Q: The target is the bacterial hydrogenase 2 accessory protein HypG: MCLGIPGKVVELNTKEQWAVIDCLGVRTKVYTPLVMEQIALGDFLMAHAGYAIGKIDVDEAKETLKLLEEISRNDCLF

The starting antibody Fv, numbered sequentially along each chain, is: VH: QITLKESGPTLVKPTQTLTLTCTFSGFSLPKWREIDSWIRQPPGKALEWLALINYNGTNINNPSLKSRLTVTKDTSKNQVVLTMTNMDPVDTATYYCARLGEGLTMAYWGQGTLVTVSS VL: DIQMTQSPSSLSTSVGDRVTITCRASQGSDPGLAWYQQKPGKAPKLLIYEASTLQSGVASRFSGSGSGTDFTFTISSLQPEDVATYFCQQSWFLIYTFGQGTKLEIK

A: Every structure and binding effect here is a model's prediction, with no assay behind it.

Q: What does heavy-chain Y55V/E102V do in the first trial?

A: It is predicted to destabilize the complex severely. In the starting design, our template, heavy-chain Y55 in CDR-H2 rests against target I53 and G54, while E102 in CDR-H3 only grazes target M1, C2 and H48. The variant cannot be placed reliably on the target. Losing the broad aromatic ring may be the greater cost, but the mutations are not tested separately.

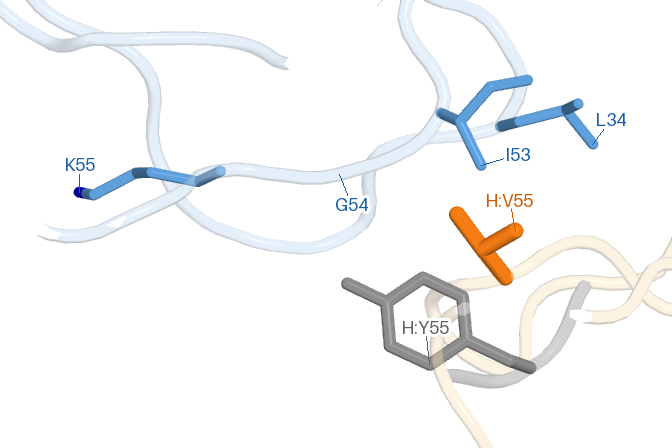
Heavy-chain Y55V, overlaid on the template's pose, with the old side chain gray, the new one orange and target L34, I53, G54 and K55 blue. In every panel, a dashed line is a polar contact in that particular model; the description keeps to bonds found in a majority of the models.

Q: How does heavy-chain I35Y fare?

A: It is expected to reduce affinity sharply. Heavy-chain I35, in CDR-H1, makes a hydrophobic contact with target I53, and with tyrosine no dependable binding arrangement emerges. A reasonable inference is that this space suits an aliphatic side chain and cannot hold a large ring tipped with a hydroxyl.

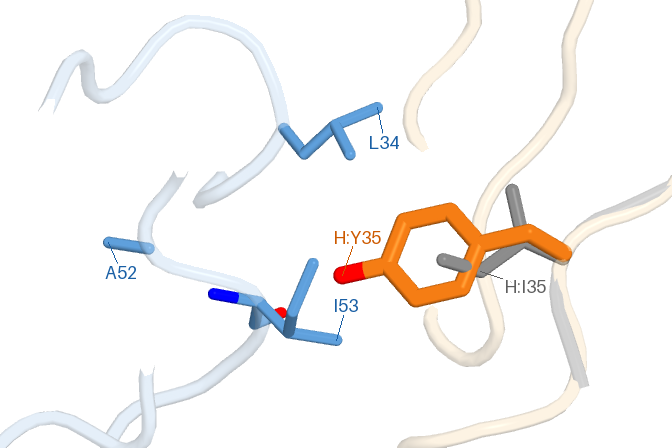
Heavy-chain I35Y, overlaid on the template's pose, beside target L34, A52 and I53.

Q: What about heavy-chain N56Y/G101Q?

A: The pair is predicted to be damaging. Heavy-chain N56 in CDR-H2 hydrogen-bonds to the backbone of target L34, and G101 in CDR-H3 brushes target H48. Both mutations add bulk, and the first removes a small amide well suited to backbone bonding. The variant's placement is uncertain, so its contacts cannot show which matters more.

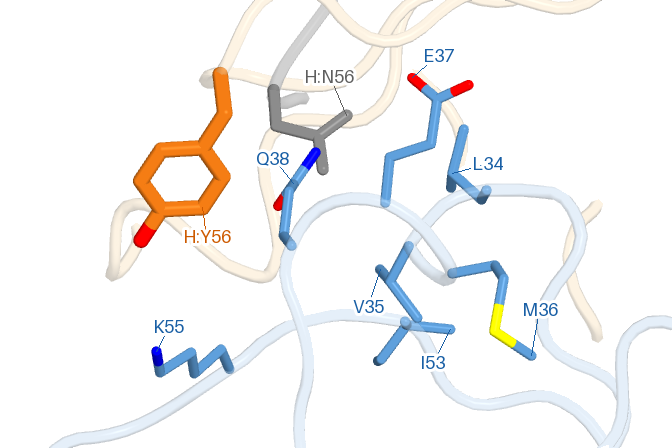
Heavy-chain N56Y with target L34 through Q38, I53 and K55.

Q: And light-chain W92M?

A: It is predicted to be tolerated, with no clear gain, so the template keeps tryptophan. Light-chain W92 in CDR-L3 only skims target Y51, and methionine makes no lasting contact with the target. The large indole ring apparently contributes little to this interface.

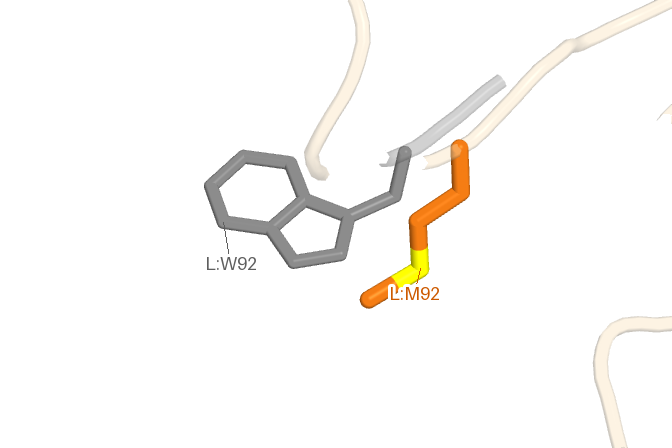
Light-chain W92M, with no target residue near enough to be drawn.

Q: What happens with heavy-chain T58Y/I60L?

A: This trial is predicted to destabilize the complex greatly. In CDR-H2, T58 hydrogen-bonds to the backbone of target L34 and lies against L34 and M36, while heavy-chain I60 covers target P33. The modelled variant has no trustworthy position. Tyrosine could crowd this target loop, or leucine's different branching could spoil the fit against proline.

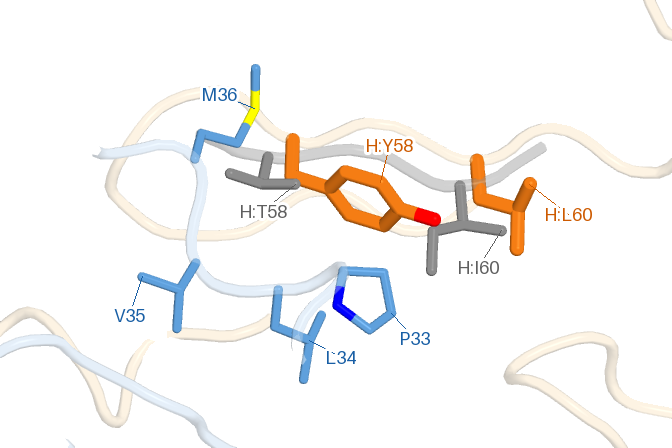
Heavy-chain T58Y/I60L with target P33, L34, V35 and M36.

Q: What is the prediction for heavy-chain N56Y/G57F?

A: It is expected to reduce affinity. The heavy-chain N56 amide that bonds to the target L34 backbone is again replaced, and heavy-chain G57, in marginal contact with target M36, acquires a ring. Where the new side chains sit is unresolved. Adjacent aromatics may be too bulky here, and losing glycine may also restrict the shape of CDR-H2.

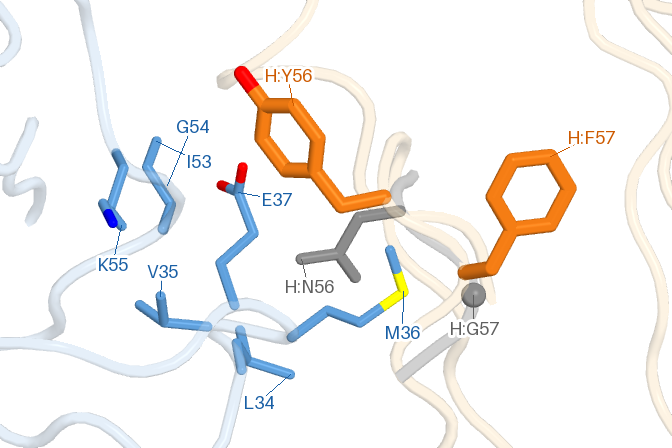
Heavy-chain N56Y/G57F with target L34 through E37 and I53 through K55.

Q: How about heavy-chain N56F with light-chain P31Y?

A: Together they are predicted to be damaging. Phenylalanine cannot reproduce the side-chain hydrogen bond from heavy-chain N56 to target L34. Light-chain P31 in CDR-L1 has no persistent target contact to lose, and the variant's own contacts are uncertain. The aromatic replacements at heavy-chain 56 all point the same way, although each comes with another mutation.

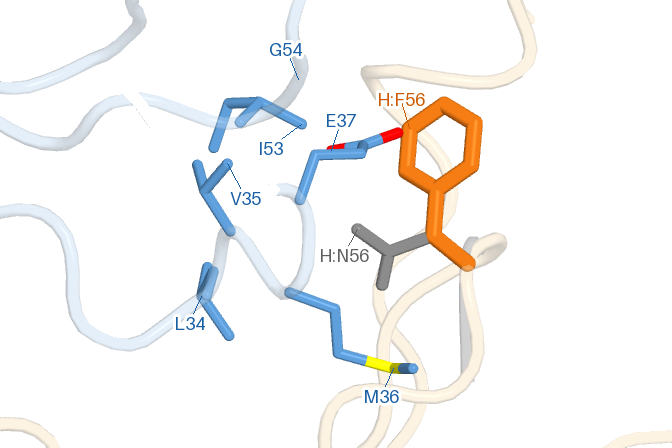
Heavy-chain N56F, overlaid on the template's pose, near target L34 through E37, I53 and G54.

Q: What does heavy-chain Y55Q do alongside light-chain L94I?

A: The combination is expected to reduce affinity greatly, and it yields no convincing docked structure. Glutamine removes the heavy-chain ring lying on target I53 and G54. Light-chain L94, in CDR-L3, nestles against target L34 and Y51 and bonds to Y51 through its own backbone. Isoleucine branches closer to that backbone and might disturb the arrangement, but either mutation could be responsible.

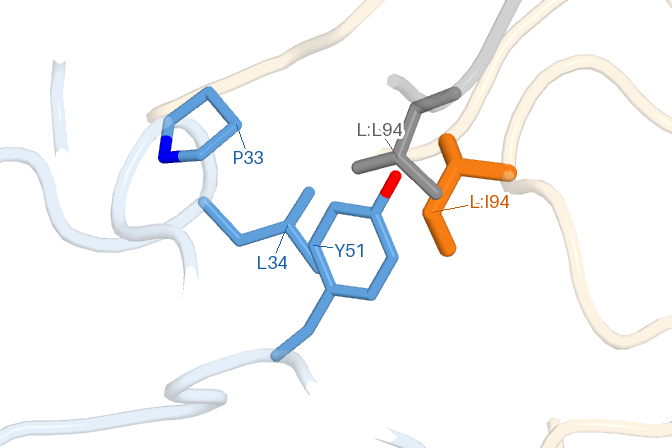
Light-chain L94I with target P33, L34 and Y51.

Q: And heavy-chain R33L/T58N?

A: This pair is predicted to stabilize the complex, and both mutations enter the template. Heavy-chain N58 keeps threonine's bond to the target L34 backbone and its contact with M36, trading packing against L34 for a hydrogen bond to target E37. In CDR-H1, L33 gives up arginine's bond to the target C2 backbone without finding a steady partner, and heavy-chain W32 loses touch with target L3. The amide's extra reach toward E37 is a plausible benefit, though the trial does not isolate it.

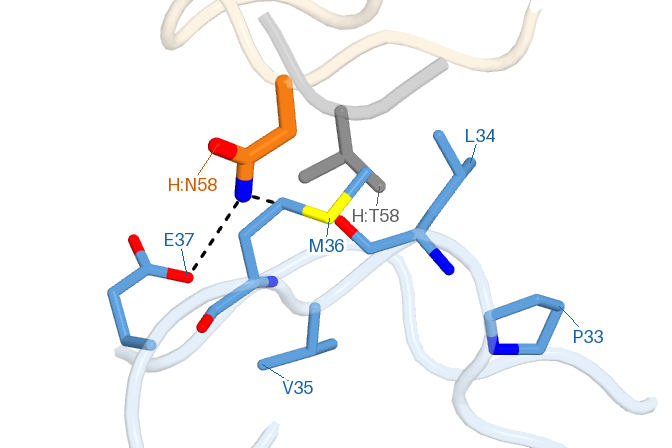
Heavy-chain T58N with target P33, L34, V35, M36 and E37.

Q: On that template, what comes of heavy-chain N56K with light-chain F93V?

A: They are predicted to be highly damaging. Heavy-chain N56 now hydrogen-bonds to target E37. Light-chain F93 in CDR-L3 spreads across target Q17, Y31 and P33, and its backbone bonds to target Y51. The variant has no reliable binding geometry. Valine is probably too small to cover that patch, and any attraction between lysine and target E37 does not rescue the pair.

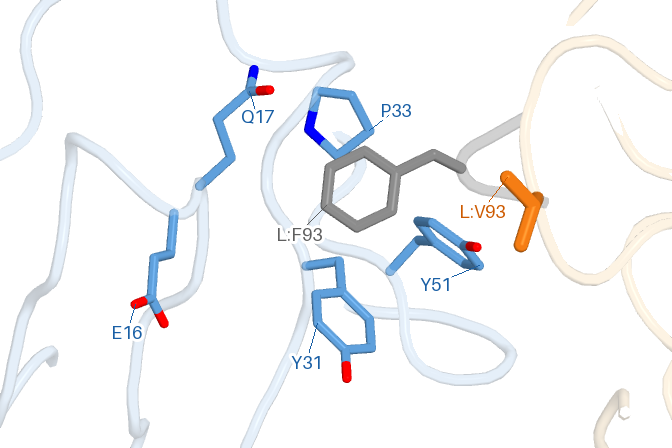
Light-chain F93V, overlaid on the template's pose, with target E16, Q17, Y31, P33 and Y51.

Q: How does heavy-chain N58D/G103I compare?

A: It is predicted to destabilize the complex markedly. Heavy-chain D58 still touches target M36 but loses the hydrogen bonds to L34 and E37. Aspartate lacks asparagine's donor group, and its charge may repel the glutamate. In CDR-H3, G103 lightly touches target H48 and A49, whereas isoleucine grazes only H48. Heavy-chain W32 regains target L3 and the heavy-chain E102 backbone bonds to H48, evidently without compensating. The blame cannot be divided between the mutations.

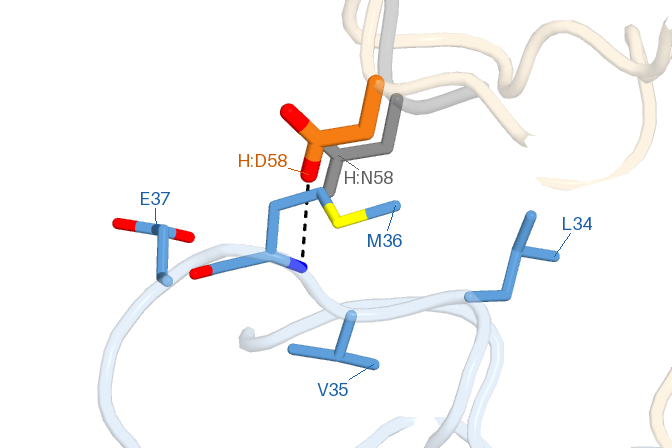
Heavy-chain N58D with target L34, V35, M36 and E37.

Q: What about heavy-chain Y55W/L104Y?

A: This is expected to reduce affinity steeply. Heavy-chain Y55 leans on target I53, and L104 in CDR-H3 fits against target H48, A49 and Y51. Both replacements are larger, so overfilling is a possible cause, but the variant's position is too uncertain to locate a clash.

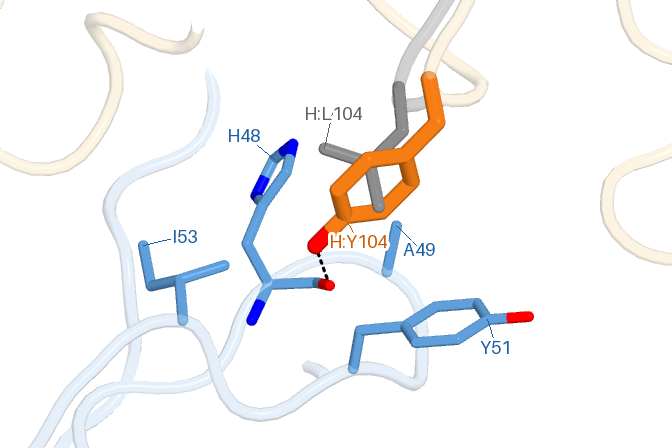
Heavy-chain L104Y with target H48, A49, Y51 and I53.

Q: What does light-chain W92R change?

A: It is expected to leave affinity about the same and is not carried forward. Arginine, like tryptophan, makes only glancing contact with target Y51. Neighboring light-chain F93 loses its packing with target Q17 and P33, at no evident cost. Together with the methionine result, this suggests light-chain 92 is a permissive position at the interface's edge.

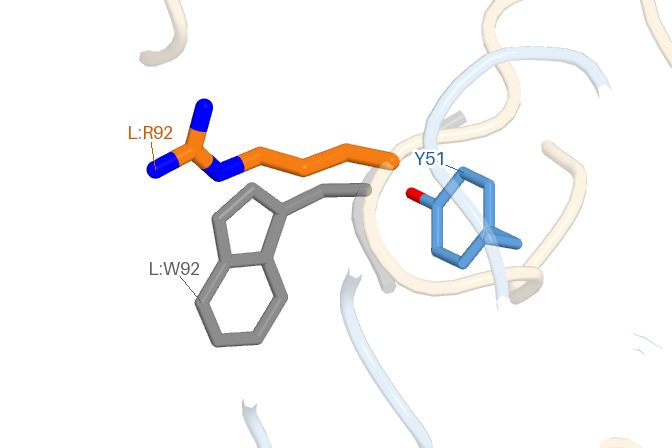
Light-chain W92R beside target Y51.

Q: And heavy-chain S28V/N58S?

A: The pair is predicted to destabilize the complex. Heavy-chain 28, in CDR-H1, has no stable target contact as either residue. Heavy-chain S58 retains target M36 but loses the bonds to L34 and E37, perhaps because serine is too short. Elsewhere, heavy-chain L33 gains target L3, and heavy-chain Y55 gains target G54 and a bond to the K55 backbone. The lost bonds are the likelier explanation, though S28V cannot be excluded.

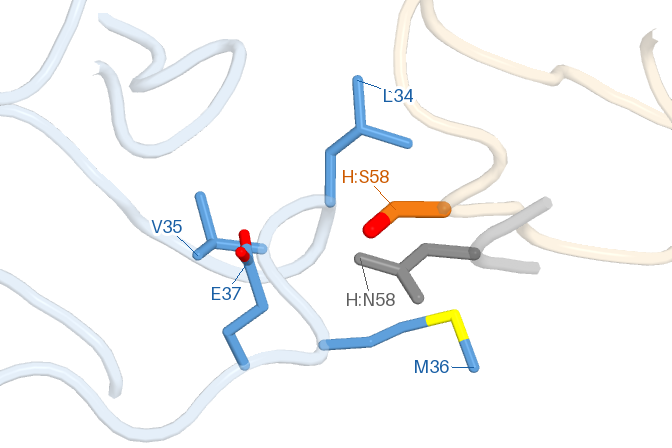
Heavy-chain N58S with target L34, V35, M36 and E37.

Q: What happens with heavy-chain N58R alone?

A: It is predicted to be tolerated, with no clear advantage, so asparagine stays. Arginine drops the bonds to target L34 and E37, but bonds to the P33 backbone and lies along L34 and M36. Heavy-chain N54 and N56 pick up bonds to the target L34 backbone, and N56 also meets M36. The polar network seems able to rearrange at little net cost.

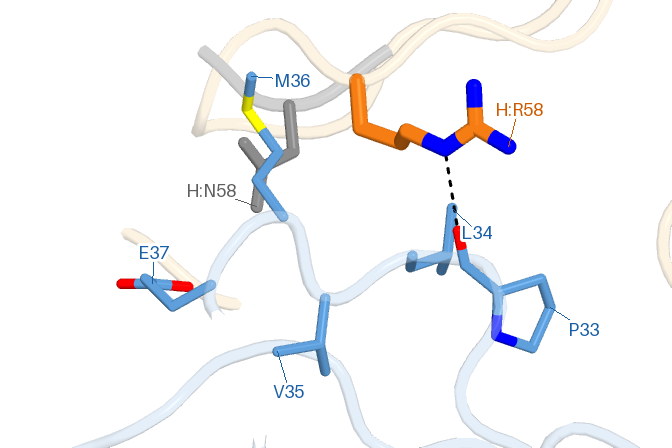
Heavy-chain N58R with target P33, L34, V35, M36 and E37.

Q: How does heavy-chain I35L fare?

A: It is expected to enhance affinity greatly, and it joins the template. Leucine contacts target I53 just as isoleucine does, so the local contact does not explain the gain. Elsewhere, heavy-chain L29, P30 and W32 gain packing with target L3, L67 and E63, respectively. Heavy-chain N54 and Y55 lose packing with target L34 and I53, respectively, and heavy-chain N58 loses its bond to the L34 backbone. Moving the side-chain branch may let CDR-H1 settle against the target's helical surface, outweighing those losses.

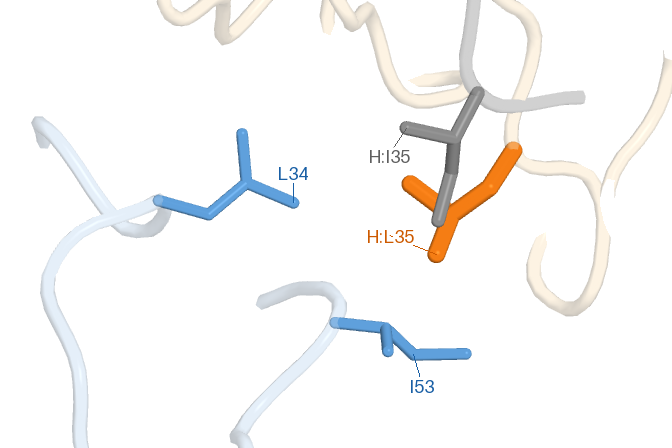
Heavy-chain I35L with target L34 and I53.

Q: Which design ranks highest overall?

A: The one carrying heavy-chain R33L/I35L/T58N, which is predicted to form a far more stable complex than the starting design: VH: QITLKESGPTLVKPTQTLTLTCTFSGFSLPKWLELDSWIRQPPGKALEWLALINYNGNNINNPSLKSRLTVTKDTSKNQVVLTMTNMDPVDTATYYCARLGEGLTMAYWGQGTLVTVSS VL: DIQMTQSPSSLSTSVGDRVTITCRASQGSDPGLAWYQQKPGKAPKLLIYEASTLQSGVASRFSGSGSGTDFTFTISSLQPEDVATYFCQQSWFLIYTFGQGTKLEIK

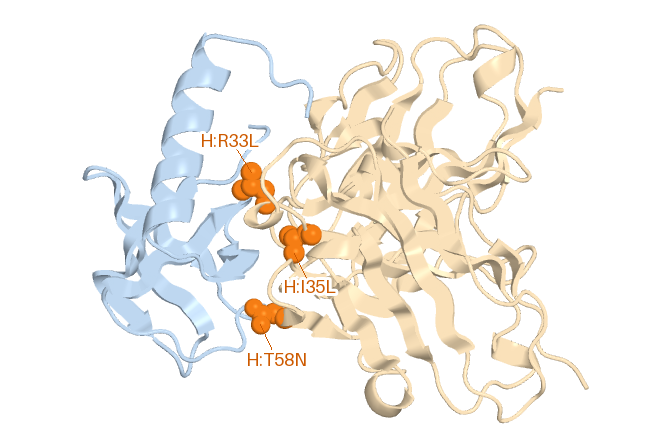
The whole final complex, with the target pale blue, the binder pale orange and heavy-chain R33L/I35L/T58N as orange spheres.

Q: What does this target want from a binder?

A: The predictions favor closely fitted hydrophobic side chains bordered by hydrogen bonds. The clearest preference is at heavy-chain 35, against target I53, where leucine ranks far above isoleucine and tyrosine far below it. In the best design, heavy-chain L29 covers target L3 and F78, heavy-chain L33 covers L3 and M46, and heavy-chain P30 and W32 reach the target's helical residues from E60 to L67.

Around target Y51 and P33, the predictions favor keeping leucine at heavy-chain 104 and light-chain 94, phenylalanine at light-chain 93 and isoleucine at heavy-chain 60. In CDR-H2 they favor hydrogen-bond donors: N54, Y55 and N56 for the target backbone at I53 and K55, and asparagine at heavy-chain 58 for target E37, with arginine tolerated there. Light-chain 92 accepts varied chemistry.

They disfavor aromatics at heavy-chain 56 through 58, aspartate or serine at 58, extra bulk at heavy-chain 101, 103 and 104, and loss of the rings at heavy-chain 55 and light-chain 93. Those cautions come from paired mutations, so each is less certain than the preference at heavy-chain 35.